The target was the gamma-glutamylcyclotransferase AIG2-like domain-containing protein.

Target sequence: MFAIVYGTLKQGHSNNGILKNSKFVVGGVVRGFKLYYAGFPVAAPSEGDCIKVEVWDIGNPENDKTATETLQRLDWLEGYREDAPDGSMYLRKPVTVFTDDGGRVEGQMYVGNSRSWRDFKAMREMGKDETGIYQWP

Starting nanobody, numbered sequentially: EVQLVESGGGLVQPGGSLRLSCAASDYTFSDLDMGWYRQAPGKGREFVAAIFTDGLTAYADSVKGRFTISRDNSKNTVYLQMNSLRAEDTAVYYCAANDFEKGGKEYWGQGTQVTVSS

Predicted starting complex, target first:
């Protein structure tokens, strides 16, 4: 399973230690999203926008205890509940990453749950880089 | 079944400090990931900090550098040291536990009120 991270789970960031038994694969972008700031980064659907991400291989949560533990810690940090997604702060969703080396990979990304966030439009947008792509510094 | 009891909340001036404690009633404490969440009036419950069974810590960006989570397994207790408190830290603070040996079962305390007011 690939975990697609764009905020505090990125290399050199405060929560990256959750991925200590995982492997960085490649950087890339996810299309159709922008970033908001709410004390932490929140990815939200936005046609025509892109966010900068990292791809991490967490192993296979179905048959590896270490990978299962990593996934559960990610879900807990993000407030995602697979058995009750409507009450979650973030949703874990499949996304396509357009990788920096020109390829593509499928992975799982935590996106803001519109049912838990009253109005994304009232939140501050994060800045874009010189190529017009949102990223968490 | 794990029971969690928070203490140490109160009224404090901006820039002040508080230390929250959460005592667990279960001798399996060392197997639990422990954390703190908070809920301000009219808002959802938000993550504050976690300390995992392997000693790894995680923090919300809004509290990083100001709050420190720690645990004492011999006392079945997790602590949250809160420094440089701000009005936006006003909330009910909840202790939480996650038991991976029981399929990620969650436990929640009753909460303790923290009020930061001049």
């Amino acid at each position: 399973m690939f975990a697609i991270v764009y905020g505090t789970l990125k290399q050199g960031h405060s929560n990256n230690g959750i991925l200590k038994n995982s492997k960085f694969v490649v950087g890339g972008v996810v299309r159709g999203f922008k970033l908001y700031y709410a004390g932490f980064p929140v990815a939200a659907p936005s046609e025509g926008d892109c966010i900068k991400v990292e791809v991490w291989d967490i192993g296979n949560p179905e048959n590896d205890k270490t990978a299962t533990e990593t996934l559960q810690r990610l879900d807990w940090l993000e407030g995602y509940r697979e058995d009750a997604p409507d009450g979650s702060m973030y949703l874990r969703k499949p996304v396509t990453v357009f990788t920096d080396d020109g390829g593509r990979v499928e992975g799982q990304m935590y996106v803001g749950n519109s049912r838990s966030w009253r109005d994304f439009k009232a939140m501050r947008e994060m800045g874009k880089d010189e190529t017009g792509i949102y990223q968490w510094p | 079944e794990v029971q969690l009891v928070e203490s140490g909340g109160g009224l404090v001036q901006p820039g002040g400090s508080l230390r929250l404690s959460c005592a667990a009633s279960d001798y399996t404490f060392s197997d639990l990931d422990m954390g703190w969440y908070r809920q301000a009036p009219g808002k959802g419950r938000e993550f504050v900090a976690a300390i995992f069974t392997d000693g790894l810590t995680a923090y919300a960006d809004s509290v990083k550098g100001r709050f420190t989570i720690s645990r004492d397994n011999s006392k079945n207790t997790v602590y949250l040291q809160m420094n440089s408190l701000r009005a936006e830290d006003t909330a009910v603070y909840y202790c939480a536990a996650n038991d991976f040996e029981k399929g990620g079962k969650e436990y929640w305390g009753q909460g303790t009120q923290v009020t930061v007011s001049s």

All structures and binding outcomes here were computed, not measured.

The first design combined F52I in CDR2 with F100R and E106D in CDR3, and predicted affinity fell sharply. In the starting nanobody, Phe52 had rested against target Ile18, Arg73 and Trp76, Phe100 had lain along Glu69 and Gln72, and Glu106 had only grazed the target. The variant could not be placed reliably, so no single mutation could be blamed, and the starting sequence remained the parent.

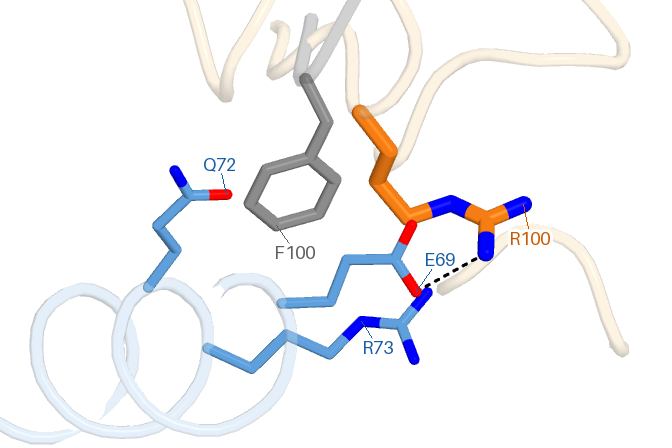
F100R beside target Glu69, Gln72 and Arg73, with the old side chain gray, the new one orange and target residues blue. The close-ups each come from a single predicted structure, whose polar contacts are dashed; the text counts only contacts that most of the models share.

With D31E, D54E and Y59Q, predicted affinity rose. Binder residue 31, in CDR1, made no lasting contact in either form. In CDR2, Glu54 kept the aspartate's salt bridges to target Lys20 and Arg73, and Gln59 kept the tyrosine's backbone hydrogen bond to target Asn15. These unchanged contacts did not explain the gain. All three mutations passed into the new parent.

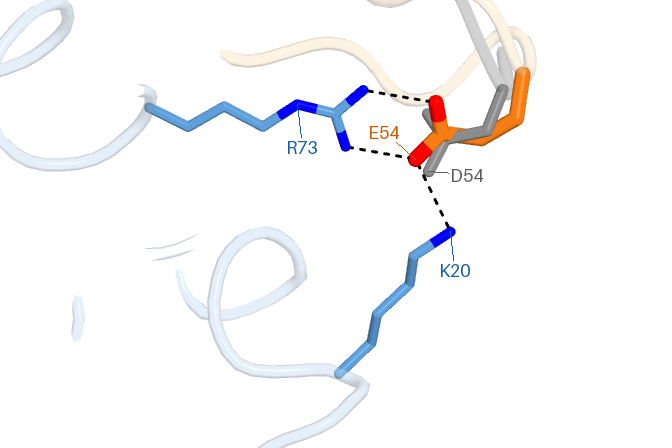
D54E with target Lys20 and Arg73.

D33Y, A58W and E106D together brought a steep fall in predicted affinity. The parent's Asp33 had paired with target Arg73 and leaned on Trp76, while its Glu106 had formed a salt bridge with Arg81. No dependable complex emerged. Removing the charge at binder position 33, or putting tryptophan where Ala58 had just reached target Asn15, Ile18 and Leu77, could each have been costly. None of the three was kept.

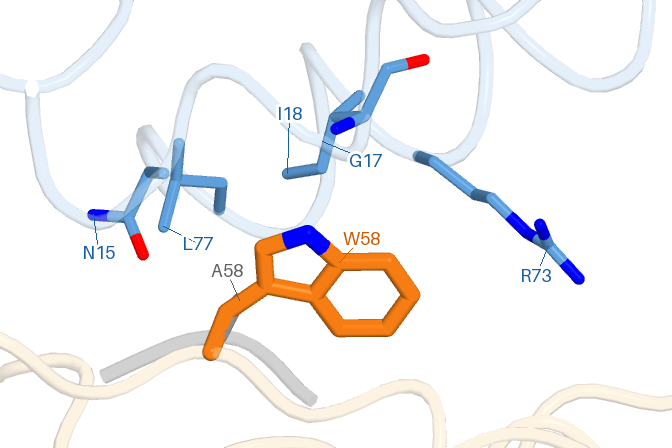
A58W, overlaid on the parent's pose, among target Asn15, Gly17, Ile18, Arg73 and Leu77.

The single CDR3 mutation F100L raised predicted affinity. Phenylalanine had spread across target Lys65, Thr68, Glu69 and Gln72, whereas leucine touched only the last two. Elsewhere, binder Thr53 gained a hydrogen bond to target Arg73 and binder Glu106 settled against Trp76, although binder Tyr37 lost a hydrogen bond to that tryptophan. The smaller side chain may have let the loop sit more comfortably on the helix. Leu100 was carried forward.

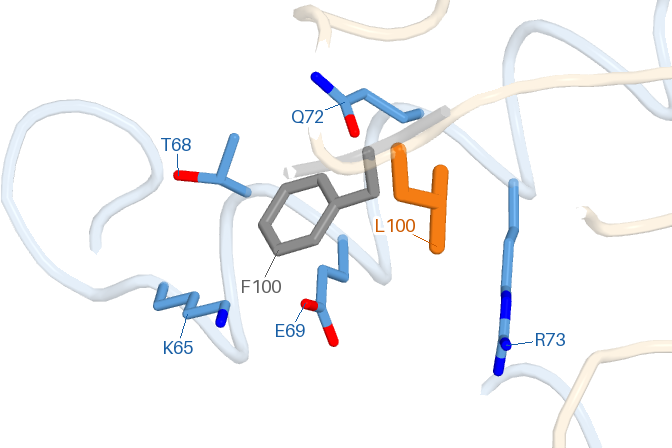
F100L along target Lys65, Thr68, Glu69, Gln72 and Arg73.

When L56F, A96F and L100F were introduced, predicted affinity dropped far below the parent's. Phe56 reached beyond target Gly17 to Ile18 and Lys20, Phe96 pressed on Trp76, and Phe100 still met Glu69 and Gln72. However, binder Ala50 lost contact with Trp76, and binder Asp61 parted from target Tyr37. The added rings may collectively have shifted the nanobody, and the design was set aside.

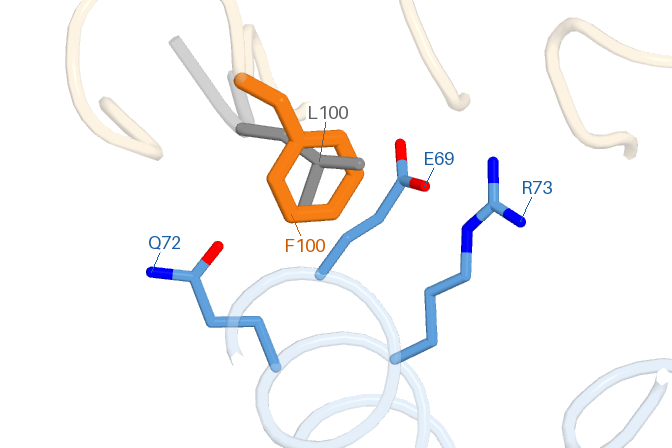
L100F near target Glu69, Gln72 and Arg73.

K105Y left predicted affinity about level. Neither lysine nor tyrosine at this CDR3 position engaged the target consistently, which probably explained why exchanging a charge for a ring mattered so little. The parent kept Lys105.

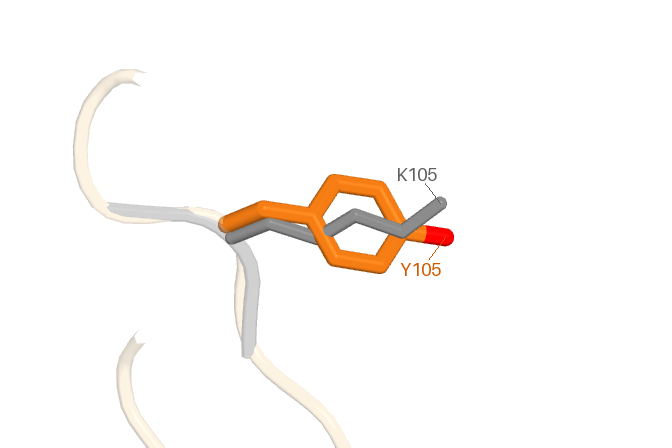
K105Y, with no target residue near enough to draw.

The reversion E54D lowered predicted affinity. Both acids formed salt bridges with target Lys20 and Arg73, but with aspartate, binder Asp61 no longer packed against target Tyr37. Glutamate's extra methylene perhaps let it reach the two basic residues without disturbing the rest of the interface. Glu54 stayed.

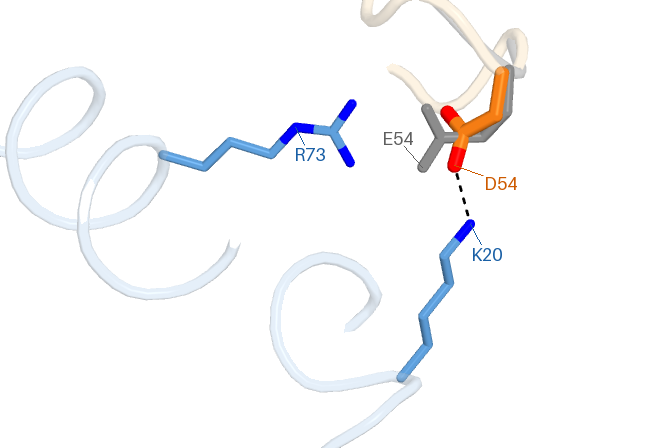
E54D facing target Lys20 and Arg73.

The next design carried G35E, F52Y and A96G, and its predicted affinity fell heavily. In the parent, Gly35 and Ala96 had lain at the margin of target Trp76, while Phe52 had contacted that ring along with Ile18 and Arg73. A carboxylate and a hydroxyl might have been hard to bury there, but without a trustworthy model of the complex the cause remained open. The parent was unchanged.

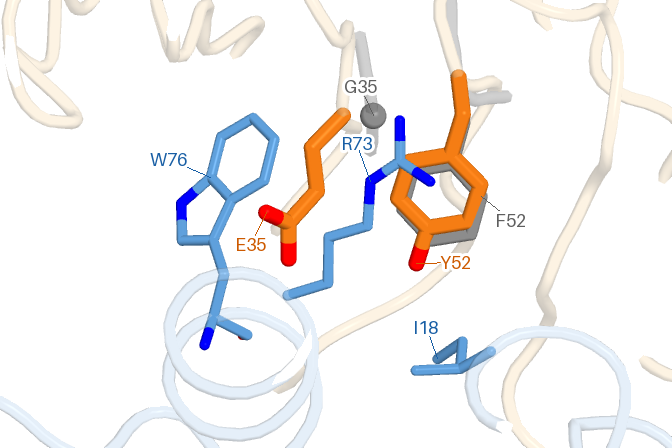
F52Y and G35E with target Ile18, Arg73 and Trp76.

After E101D, predicted affinity hardly moved. Either acid at this CDR3 position paired with target Lys65 while lying near the like charge of Glu69, so chain length appeared to matter less than at position 54. The hydrogen bond from binder Thr53 to target Arg73 disappeared at no evident cost. Glu101 was retained.

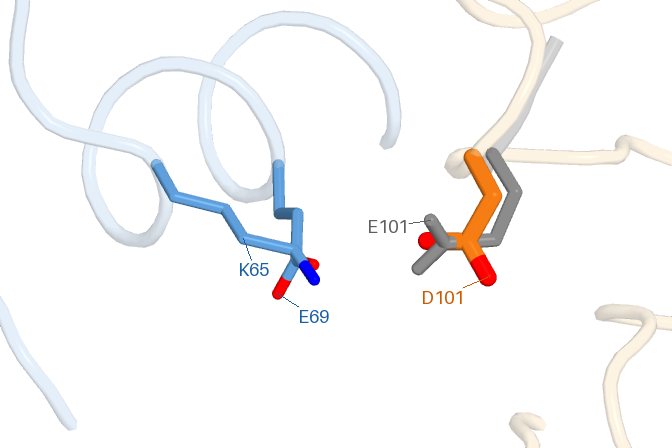
E101D beside target Lys65 and Glu69.

Restoring tyrosine with Q59Y made predicted affinity fall. The backbone hydrogen bond to target Asn15 survived, and binder Lys64 gained contact with Ser14. Yet the framework residue Asp61 lost its hydrogen bond and packing with target Tyr37, as well as its backbone hydrogen bond to target Gly39. Gln59, which was kept, seemed to help indirectly, by allowing the neighbouring framework to settle on the target.

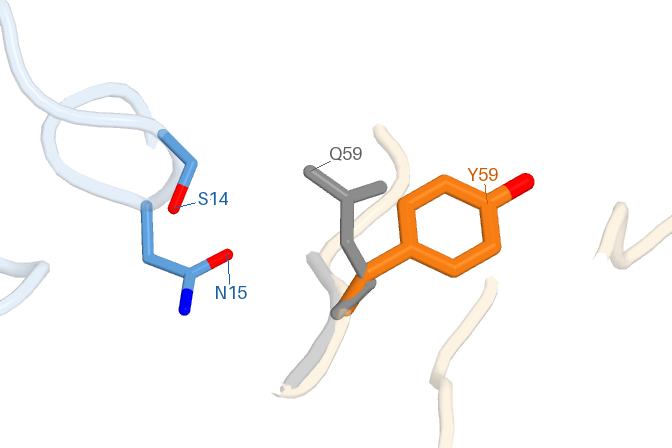
Q59Y next to target Ser14 and Asn15.

A97F, at the base of CDR3, caused a large fall in predicted affinity. Like alanine, phenylalanine merely brushed target Trp76. Binder Tyr37 regained a hydrogen bond to that residue, but packing was lost between binder Ala50 and Trp76 and between binder Asp61 and target Tyr37. The ring apparently disturbed its surroundings while adding little contact of its own, and Ala97 remained.

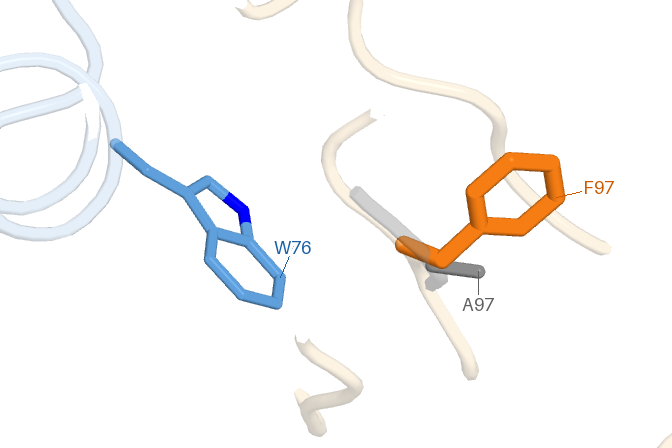
A97F and target Trp76.

With L56Q in CDR2, predicted affinity declined. Glutamine preserved leucine's contact with target Gly17 and added hydrogen bonds to that residue's backbone and to Lys20. Meanwhile, binder Asp61 exchanged its contacts with target Tyr37 and Gly39 for a hydrogen bond to Ser14. New polar bonds must compete with water, and these probably did not repay what was lost. The parent held on to Leu56.

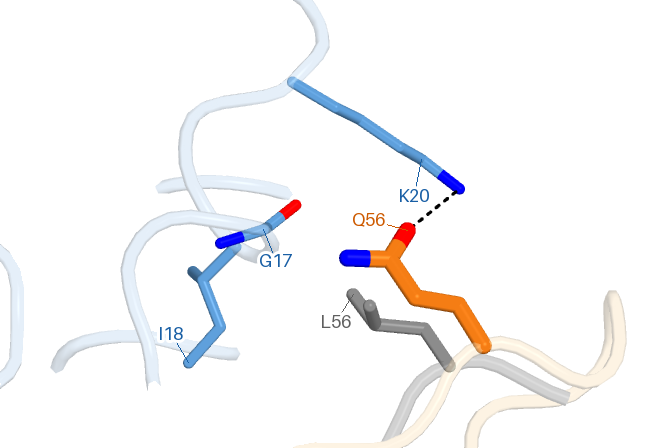
L56Q alongside target Gly17, Ile18 and Lys20.

N98L produced a rise in predicted affinity. Asparagine at this CDR3 position had touched only target Trp76, whereas leucine lay against Arg73 as well. A nonpolar side chain of similar size plausibly suited the indole ring and the arginine's aliphatic stem better than an amide did. Although binder Thr53 lost its hydrogen bond to Arg73, this design became the parent.

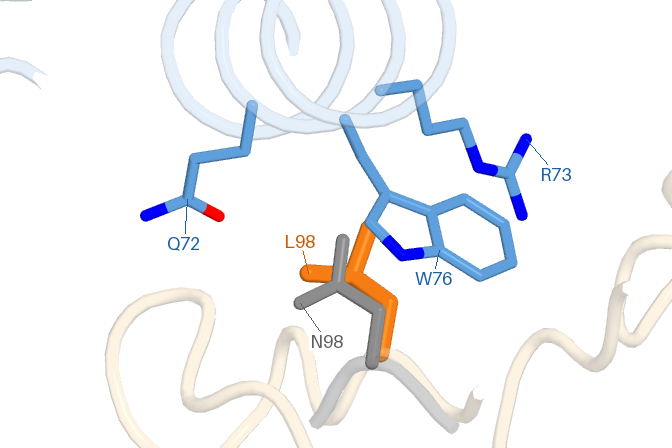
N98L among target Gln72, Arg73 and Trp76.

At the same position, L98Y sent predicted affinity steeply down. Tyrosine stayed against target Trp76 and both contacted and hydrogen-bonded to Gln72, but gave up Arg73. Binder Glu46 gained contact with target Met89, while binder Ala50 left Trp76 and binder Asp61 left target Tyr37. The ring was probably too large to fit without displacing the nanobody, and Leu98 was preserved.

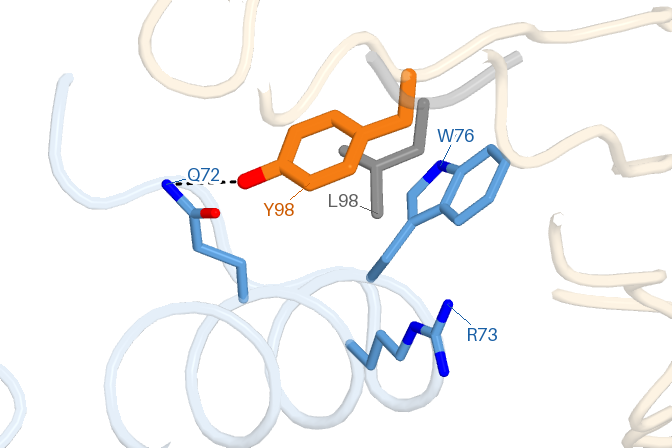
L98Y with target Gln72, Arg73 and Trp76.

For the combination of G35L, F52Y and G103S, predicted affinity fell a long way. The parent's Gly35 had bordered target Trp76, its Phe52 had covered Ile18, Arg73 and Trp76, and its Gly103 had made a backbone hydrogen bond to Gln72. The variant's placement was too uncertain to interpret. Crowding near Trp76 was possible, but both designs containing F52Y also replaced Gly35, so their effects could not be separated. These mutations were discarded.

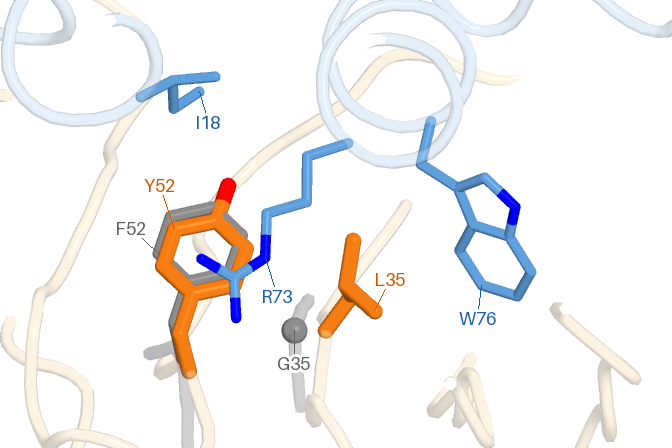
F52Y and G35L near target Ile18, Arg73 and Trp76.

The best design was therefore the one made by N98L. It carried D31E, D54E, Y59Q, N98L and F100L, had a confidently modelled interface, and stood far above the starting nanobody in predicted affinity.

Final sequence: EVQLVESGGGLVQPGGSLRLSCAASDYTFSELDMGWYRQAPGKGREFVAAIFTEGLTAQADSVKGRFTISRDNSKNTVYLQMNSLRAEDTAVYYCAALDLEKGGKEYWGQGTQVTVSS

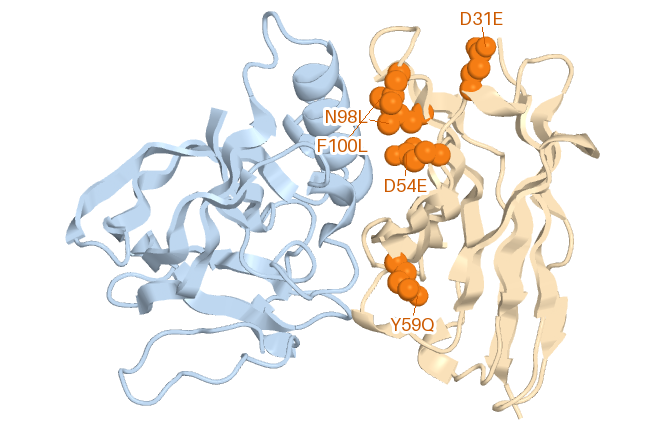
The whole final complex, with the target pale blue, the binder pale orange and side chains that differ from the start as orange spheres.

The predictions favored a binder that enclosed target Trp76 and Arg73 without crowding them. Binder Asp33, Tyr37, Ala50, Phe52, Leu98 and Glu106 surrounded the tryptophan, while Phe47 and Leu56 covered target Leu77 and the Gly17–Ile18 pair. Leucine was the preferred side chain among those tried at binder positions 56, 98 and 100. Acids answered the target's basic residues: Asp33 met Arg73, position 54 met Lys20 and Arg73 and did better as glutamate, and either acid at 101 served for Lys65. Glutamine was favored over tyrosine at binder position 59, possibly because it kept Asp61 against target Tyr37 and Gly39.

The predictions disfavored aromatic rings at binder positions 97, 98 and 100 and, with less certainty about individual mutations, combinations that replaced Asp33, Gly35 or Phe52. Extra hydrogen bonds alone did not ensure higher predicted affinity. The preferred designs paired complementary charges with moderately sized nonpolar side chains and left the framework's contacts with the target intact.